The starting design was a nanobody (VHH) of 123 residues, modelled against a Nif11 domain-containing protein from Nostocales. All structures and binding outcomes here came from computation, not experiment.

Target sequence: MQRKFFISVEKKKELFHTELIKCGVNYQKAAQVAQILALEKPDELLTEKEIELTKEVCQEWLTHHKRLTSIFRDY

Starting design: QVQLQESGGGLVQPGGSLRLSCAASGFTISNYTMSWVRQAPGEGREWVSDIRDKYGVAFYADSVKGRFTIARDNVKNTLYLLMDSLKSDDTAVYYCARSLGVDEEDGVTDYHWGQGTQVTVSS

Predicted complex (target, then binder):
Amino acid sequence: MQRKFFISVEKKKELFHTELIKCGVNYQKAAQVAQILALEKPDELLTEKEIELTKEVCQEWLTHHKRLTSIFRDY
Amino acid sequence: QVQLQESGGGLVQPGGSLRLSCAASGFTISNYTMSWVRQAPGEGREWVSDIRDKYGVAFYADSVKGRFTIARDNVKNTLYLLMDSLKSDDTAVYYCARSLGVDEEDGVTDYHWGQGTQVTVSS
């Protein structure tokens, strides 16, 4: 009933996949990581391989998007 | 005792800018998907933006893409939403949210919500 206003997991996955492909991420890696990000699980619930894949893809994304997503450095 | 406290809302003219803040306590924001979600009067909640993890990867709803920027400060454990080129359609209560994951069976995200901060863009 609320599909117009709150985004579904499937819609997030489509959005994330499209954005990752635009950055030149491999189609299959982008699909896997879009699913991971759309499910929003904490890292503790992901396998080691999923964590590594997500880090790899997010580095590729960040290289294309030099916008400020953190005001300050991580410490 | 997970707490999220939003601030920085207010009344602005169209084309104006605001920075929303969400101070988090009881958890470390970089360990979770953090979101901004808004609710306009008489409407359901609308997803605005997500940020995930130490890499700062971020995604936006099409309605705000190019105008809004989600950001975080892990030292202050604070999430931000930088809003530029505001329009009357952006009038809403803005909520900061922490996700614990989506229930695959019914698609419901298990969020912890702040109390919200009002943004009003007057024509």
């Amino acid at each position: 009933m609320q599909r117009k206003f709150f985004i579904s997991v499937e819609k997030k996955k489509e959005l994330f996949h499209t954005e990752l492909i635009k950055c030149g991420v491999n189609y299959q890696k982008a699909a896997q990581v879009a699913q991971i990000l759309a499910l929003e699980k904490p890292d503790e619930l992901l396998t080691e391989k999923e964590i590594e894949l997500t880090k790899e893809v997010c580095q590729e994304w960040l290289t294309h998007h030099k916008r400020l997503t953190s005001i300050f450095r991580d410490y | 005792q997970v707490q999220l406290q939003e601030s920085g809302g207010g009344l602005v003219q169209p084309g104006g800018s605001l920075r929303l803040s969400c101070a988090a306590s009881g958890f470390t924001i970089s360990n979770y998907t953090m979101s901004w979600v808004r609710q306009a009067p008489g409407e359901g909640r609308e997803w605005v933006s997500d940020i995930r993890d130490k890499y700062g990867v971020a995604f936006y709803a099409d309605s705000v893409k190019g105008r809004f920027t989600i950001a975080r400060d892990n030292v202050k454990n604070t999430l931000y939403l930088l809003m530029d080129s505001l329009k009357s359609d952006d009038t809403a209560v803005y909520y900061c949210a922490r996700s614990l994951g989506v229930d695959e069976e019914d698609g419901v995200t298990d969020y912890h919500w702040g109390q919200g901060t009002q943004v009003t863009v007057s024509s």

Residues are numbered sequentially along each chain, not by an antibody scheme.

The binder sat on the target through both its framework and its loops. Framework residues Val37, Arg45 and Trp113 gathered around target Phe6, while Trp47 lay against target Ile7, Lys12, Leu15 and Phe16. In CDR2, Tyr55, Val57 and Phe59 rested on the target's helices, and Asp50 and Arg52 formed salt bridges. Thr33 of CDR1 and Ser99 of CDR3 met target Glu40, and further along CDR3, Val102 covered target Val9 and Leu39. Each round applied one or more replacements to the running best.

## Round 1: Tyr55Asp/Gly56Gln

In CDR2, Tyr55 lay against target Lys55 and Cys58, while Gly56 grazed target Trp61 and Thr69. The change was Tyr55Asp/Gly56Gln, and its predicted effect was a far looser hold on the target. The variant could not be placed with confidence. Losing the aromatic ring or the flexible glycine could have been responsible, and the starting design was kept.

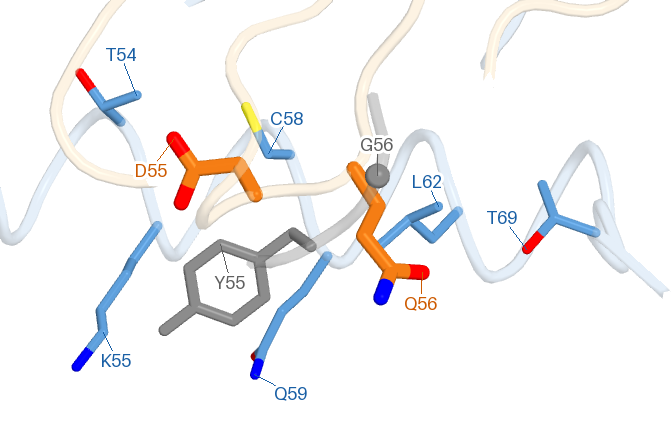
Tyr55Asp/Gly56Gln near target Lys55, Cys58 and Thr69, with old side chains gray, new ones orange and target residues blue. Throughout, dashed lines are the polar contacts of just the one model drawn; the text goes by what most predictions agree on, which may be fewer bonds.

## Round 2: Tyr55Leu

Tyr55Leu exchanged the binder's ring on target Lys55 and Cys58 for a branched aliphatic side chain. All told, the variant was predicted to bind far more weakly, and it was set aside. No reliable pose emerged. Hydrophobicity alone seemed insufficient here, which suggested a need for tyrosine's flat surface, reach or hydroxyl.

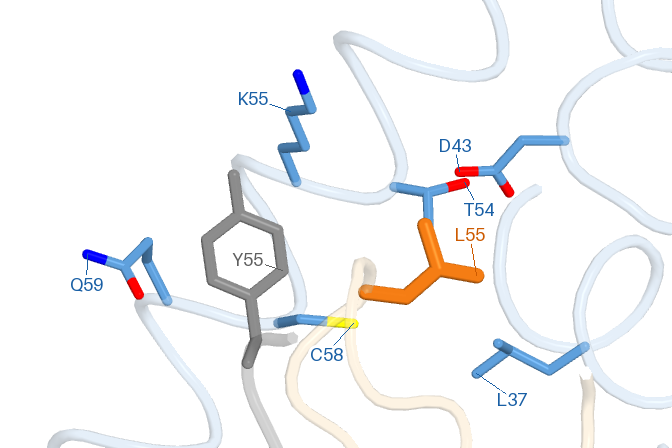
Tyr55Leu laid onto the earlier design's pose, beside target Thr54, Lys55 and Cys58.

## Round 3: Arg52Tyr/Ala58Val

Binder Arg52 hydrogen-bonded to the backbone of target Lys41 and paired with target Asp43; binder Ala58 brushed target Trp61 and Thr69. In the Arg52Tyr/Ala58Val variant, the modelled bond with the target was about as strong as in the running best, which stayed in place.

The pose shifted. Tyr52 met target Phe16 and Leu37, bonding to the latter's backbone, and Val58 rested on target Trp61. CDR3 gained a backbone hydrogen bond to target Val9 but lost one to Leu39, along with a salt bridge to Lys41. Gains and losses apparently cancelled.

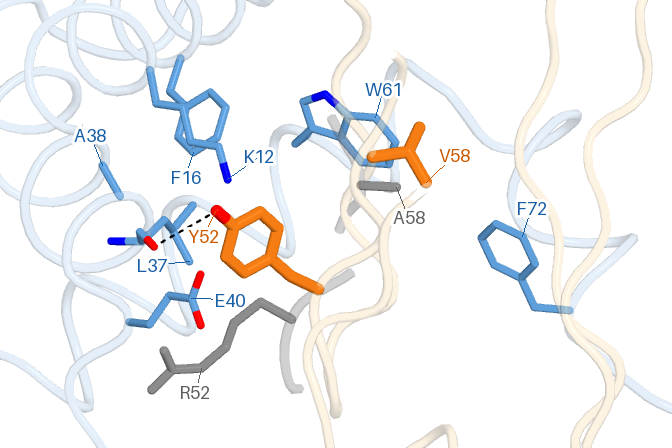
Arg52Tyr/Ala58Val with target Phe16, Leu37 and Trp61.

## Round 4: Phe59Arg

Binder Phe59 lay across target Phe16, Glu19 and Leu37. The change to arginine left the computed hold far looser and was discarded. There was no trustworthy pose to inspect. Although arginine could in principle pair with Glu19, a charged group was probably a poor substitute for a ring between two hydrophobic side chains.

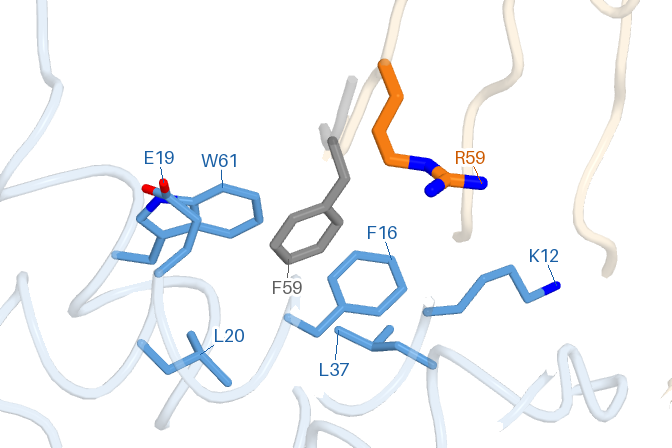
Phe59Arg with target Phe16, Glu19 and Leu37.

## Round 5: Ser99Tyr

Ser99, near the start of CDR3, sat against target Glu40 and hydrogen-bonded to it. Overall, the Ser99Tyr variant was expected to bind much more weakly, and it was dropped. Its placement was uncertain. Tyrosine retains a hydroxyl but carries it on a bulky ring, which plausibly did not fit the space serine occupied.

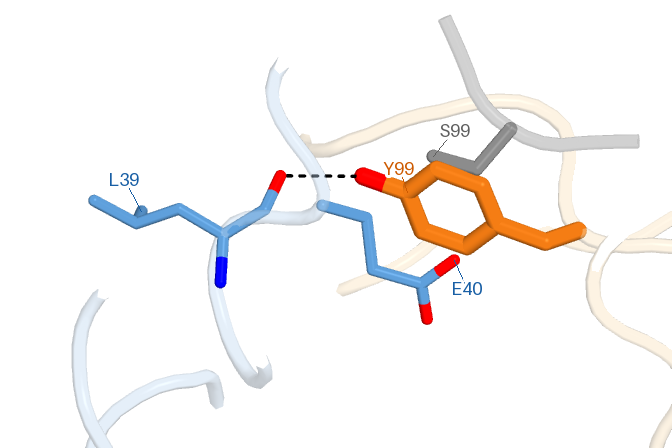
Ser99Tyr beside target Leu39 and Glu40.

## Round 6: Asp53Glu/Glu105Asp

Neither Asp53 in CDR2 nor Glu105 in CDR3 touched the target consistently. In the Asp53Glu/Glu105Asp variant, predicted binding roughly matched that of the running best, which was retained. Glu53 just reached target Phe72, Asp105 made no lasting contact, and binder Val37 left target Phe6. Preserving charge at peripheral positions probably disturbed little.

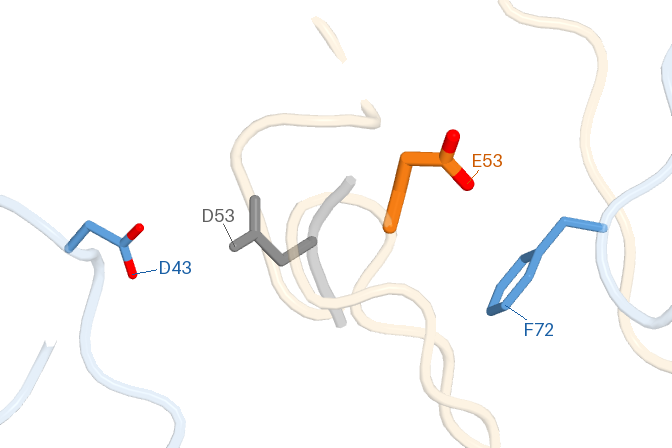
Asp53Glu with target Asp43 and Phe72.

## Round 7: Ile51Leu/Leu100Pro

Binder Ile51 and Leu100 had no regular target partners, though each adjoined residues that did. The change was Ile51Leu/Leu100Pro; the modelled hold became far looser, and the pair was rejected. Without a credible pose, contacts offered no explanation. Proline may have distorted CDR3 beside Ser99, or leucine may have altered the packing beneath CDR2.

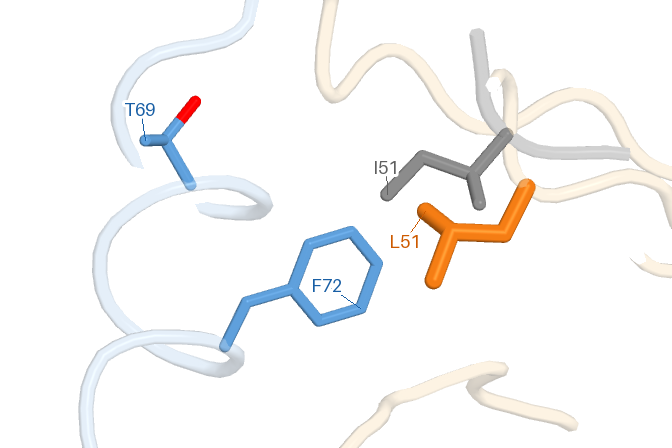
Ile51Leu with target Thr69 and Phe72.

## Round 8: Asp106Leu/Val108Thr

Asp106 and Val108, both in CDR3, lacked persistent contact with the target. All told, the Asp106Leu/Val108Thr variant was predicted to bind more strongly, and it became the running best.

Leu106 still had no steady partner and Thr108 only skimmed target Val9, but the pose moved. Binder Arg52 gave up target Lys41 and Asp43 for a hydrogen bond to the backbone of target Leu37. Binder Ala58 settled on target Trp61, and binder Val102 took over from Ser99 in packing against target Glu40. The benefit therefore seemed indirect, perhaps arising from the shape of CDR3, and could not be assigned to either replacement alone.

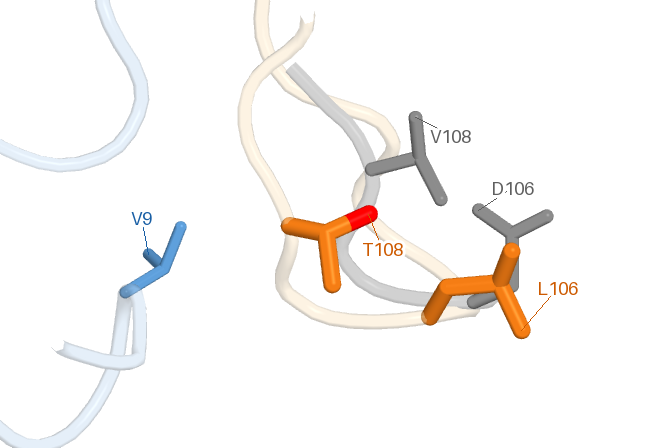
Asp106Leu/Val108Thr with target Val9.

## Round 9: Asp50Leu/Ser99Arg

Binder Asp50 formed a salt bridge with target Lys12 while lying near the like charge of target Glu40, the hydrogen-bond partner of binder Ser99. In the Asp50Leu/Ser99Arg variant, the computed bond was far weaker than in the running best, and neither replacement was kept. No dependable pose was found. Any electrostatic relief near Glu40 was probably outweighed by the loss of the Lys12 pairing, by arginine's bulk, or by both.

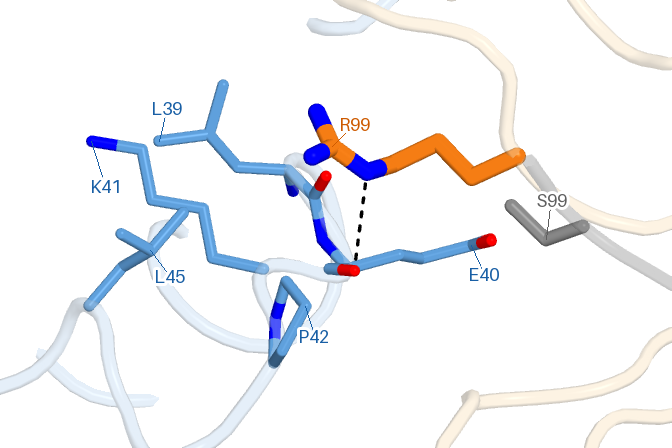
Ser99Arg with target Leu39, Glu40 and Lys41.

## Round 10: Ser99Asn

The change Ser99Asn put an amide in place of the binder hydroxyl that bonded to target Glu40. Its predicted effect was a looser hold, so serine stayed. Asn99 preserved the hydrogen bond, but binder Glu104 came away from target Leu39. Even a modestly larger polar group may have nudged CDR3 out of position.

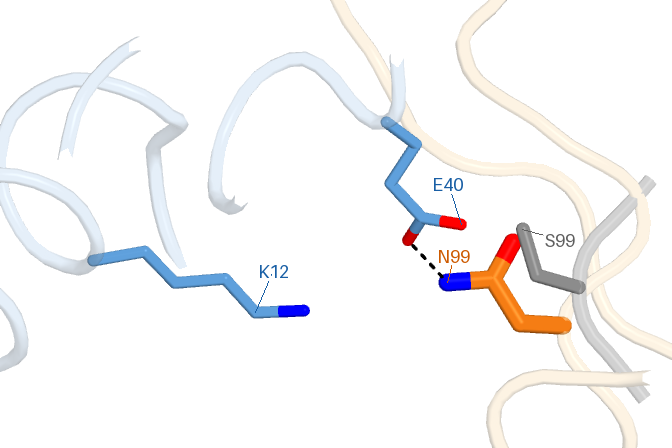
Ser99Asn with target Lys12 and Glu40.

## Round 11: Arg52Asn

Binder Arg52 now lay against target Leu37, bonded to its backbone and formed a salt bridge with target Glu40. On balance, the Arg52Asn variant was computed to bind more strongly, and it was carried forward as the running best.

Asn52 kept both interactions with Leu37 without the salt bridge. Nearby, binder Lys54 gained packing on target Ile36 and Leu37 and a hydrogen bond to the backbone of target Lys41. The shorter side chain probably gave Lys54 room to approach, more than repaying the lost charge pair.

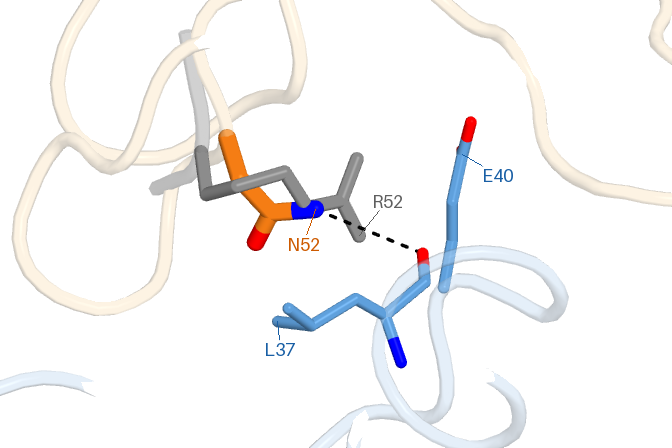
Arg52Asn with target Leu37 and Glu40.

## Round 12: Ala58Phe

The methyl group of binder Ala58 rested on target Trp61. In the Ala58Phe variant, the predicted bond was far weaker than in the running best, and alanine remained.

Phe58 reached target His65 and Thr69 as well as Trp61, and binder Tyr55 and Tyr111 found new partners. However, binder Asn52 lost target Leu37, and binder Lys54 lost target Ile36. The large ring seemed to win its contacts by levering another part of CDR2 out of place.

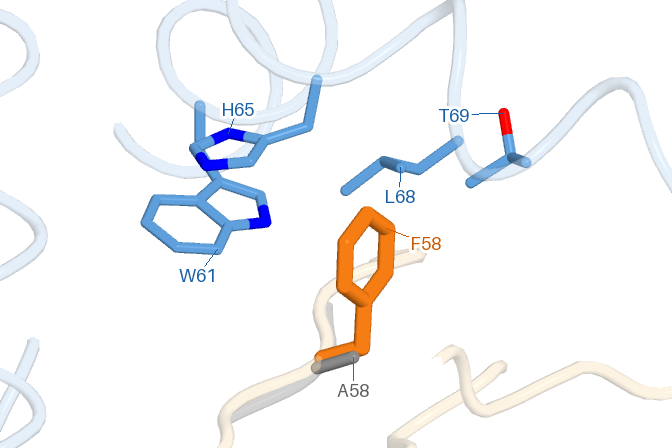
Ala58Phe with target Trp61, His65 and Thr69.

## Round 13: Phe59Gly

Binder Phe59 covered target Leu15, Phe16, Glu19 and Leu37. The change to glycine removed the side chain altogether; the expected hold was far looser, and the variant was discarded. Gly59 scarcely reached Phe16, and binder Lys65 lost its salt bridge to target Glu19. Together with the arginine result, this suggested that the patch needed a large nonpolar cover.

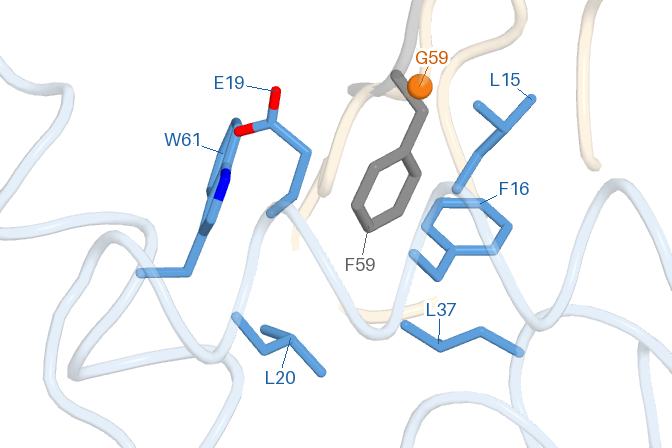
Phe59Gly with target Leu15, Phe16, Glu19 and Leu37.

## Round 14: Asn52Asp/Ser99Val

Binder Asn52 and Ser99 hydrogen-bonded to the target at the Leu37 backbone and at Glu40, respectively. All told, the Asn52Asp/Ser99Val variant was modelled to bind far more weakly and went no further.

Asp52 hardly met Leu37, and Val99 leaned on Glu40 without bonding to it, although binder Thr33 now did. Neither a carboxylate nor a valine side chain can donate a hydrogen bond, so either replacement could have contributed.

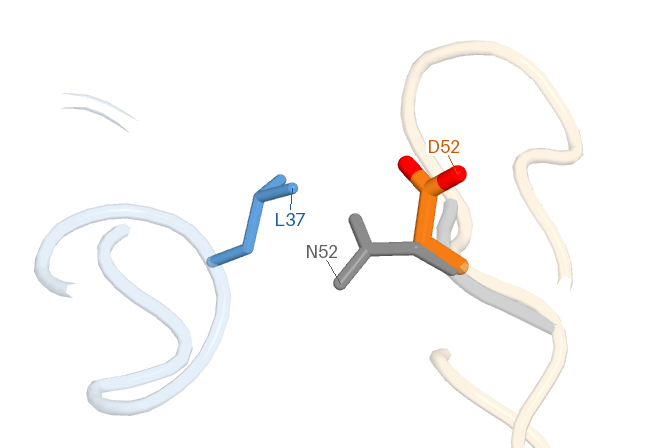
Asn52Asp beside target Leu37.

## Round 15: Tyr55Met/Ser99Leu

Binder Tyr55 lay along target Thr54, Lys55 and Cys58, while binder Ser99 bonded to target Glu40. In the Tyr55Met/Ser99Leu variant, computed binding fell far below that of the running best, which stood.

Met55 touched target Lys55, Cys58, Gln59 and Leu62, while Leu99 offered Glu40 only packing. Binder Asn52 also lost target Leu37. Both replacements were suspect, since each position had already resisted single replacements, but their shares could not be separated.

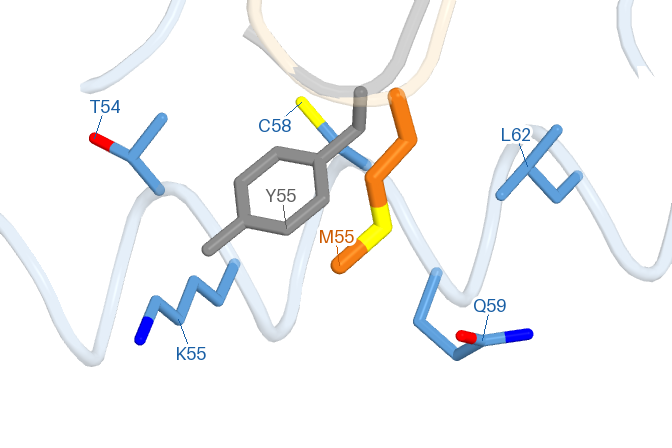
Tyr55Met with target Lys55, Cys58, Gln59 and Leu62.

## Round 16: Gly107Val

Gly107 in CDR3 shared a backbone hydrogen bond with target Val9. The change was Gly107Val, and the predicted hold was looser, so glycine was retained. Val107 rested on target Phe5 instead, and binder Trp47 gained target Phe6. A branched side chain probably hindered the close approach or backbone shape that the hydrogen bond required.

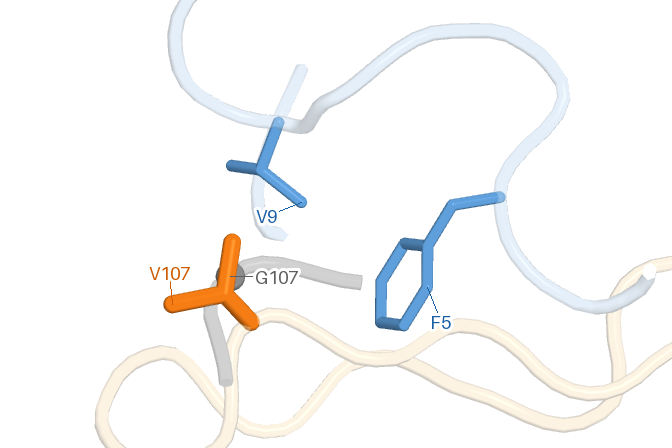
Gly107Val with target Phe5 and Val9.

## Round 17: Ser99Asp

Ser99Asp substituted a carboxylate for the binder hydroxyl bonded to target Glu40. Overall, the variant was predicted to bind far more weakly and was rejected. Its position on the target was unresolved. Aspartate is fairly small, so repulsion from Glu40 and the loss of a hydrogen-bond donor were likelier causes than bulk.

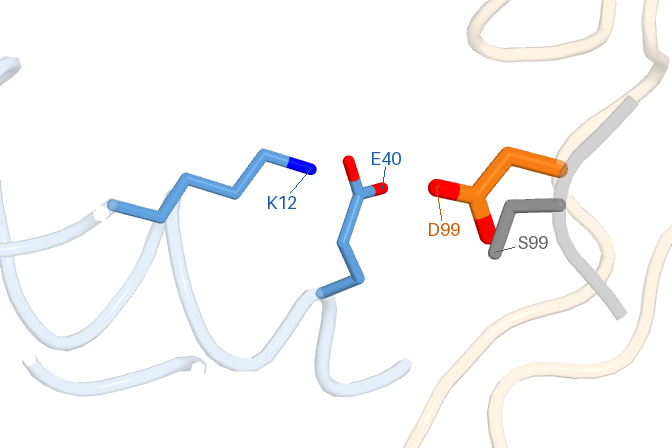
Ser99Asp with target Lys12 and Glu40.

## Round 18: Ala58Thr/Thr109Val

Binder Ala58 sat on target Trp61, and Thr109 in CDR3 lightly brushed target Val9 and Glu40. In the Ala58Thr/Thr109Val variant, the modelled bond was about as strong as in the running best, and the pair was not adopted. Thr58 kept Trp61, Val109 stayed marginal, and binder Arg45 gained target Phe5. Like valine before it, threonine appeared small enough for position 58.

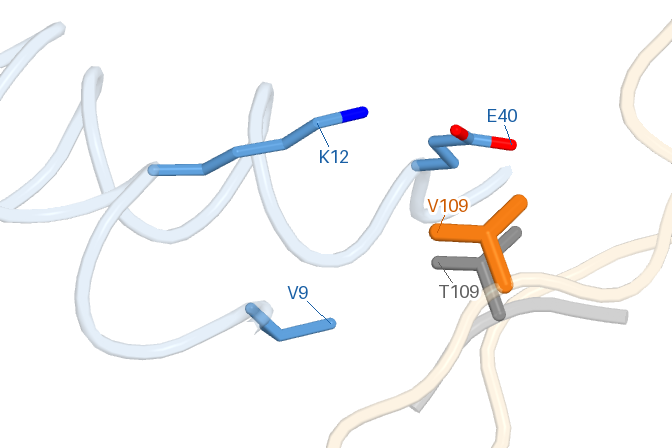
Thr109Val with target Val9, Lys12 and Glu40.

## Round 19: Asp110Gly/Tyr111Asp

In CDR3, Asp110 had no consistent partner and Tyr111 only grazed target Lys12. The change Asp110Gly/Tyr111Asp made the predicted hold far looser and was not kept.

The new residues made only faint contact near the target's N-terminus, and the pose shifted. Binder Thr108 gained hydrogen bonds to target Ile7 and Lys12, but binder Trp47 lost Lys12 and binder Asn52 lost target Leu37. The original residues may have supported the loop's shape despite touching so little.

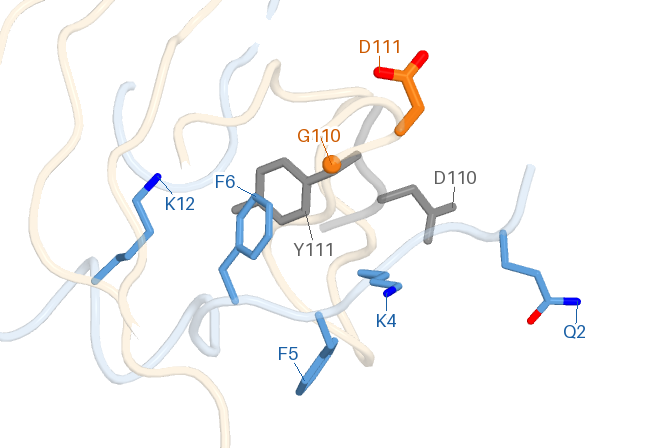
Asp110Gly/Tyr111Asp with target Gln2, Phe6 and Lys12.

## The resulting design

The best design overall carried Arg52Asn/Asp106Leu/Val108Thr, from rounds 8 and 11. Its predicted binding was far better than the starting design's, although the interface was modelled with only moderate confidence.

Final design: QVQLQESGGGLVQPGGSLRLSCAASGFTISNYTMSWVRQAPGEGREWVSDINDKYGVAFYADSVKGRFTIARDNVKNTLYLLMDSLKSDDTAVYYCARSLGVDEELGTTDYHWGQGTQVTVSS

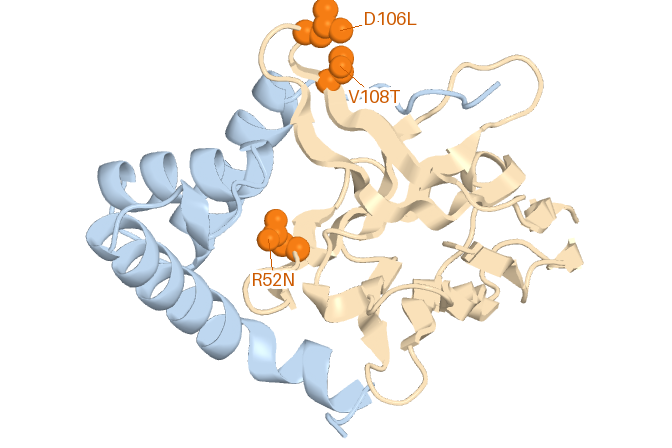
The whole final complex, with the target pale blue, the binder pale orange and the Arg52Asn/Asp106Leu/Val108Thr side chains as orange spheres.

## What the target wanted

The predictions favored aromatic side chains in CDR2 against the target's helices: Tyr55 on target Thr54, Lys55 and Cys58, and Phe59 over target Leu15, Phe16 and Leu37. They preferred a small residue at binder position 58 against target Trp61. At position 52, a compact neutral donor suited the backbone of target Leu37, with binder Lys54 reaching target Ile36, Lys41 and Asp43.

In CDR3, they favored serine at 99 for target Glu40, glycine at 107 for the backbone of target Val9, and Leu106 with Thr108 as a pair. Binder Trp47, Asp50 and Val102 also carried the modelled interface, as did framework packing on target Phe72, but none was tested alone.

The predictions argued against removing either CDR2 ring, placing a large ring at 58, branching at 107, or making 99 larger or charged. They also urged care with loop residues that hardly met the target, and showed that added contacts could cost more than they returned when existing backbone hydrogen bonds were lost.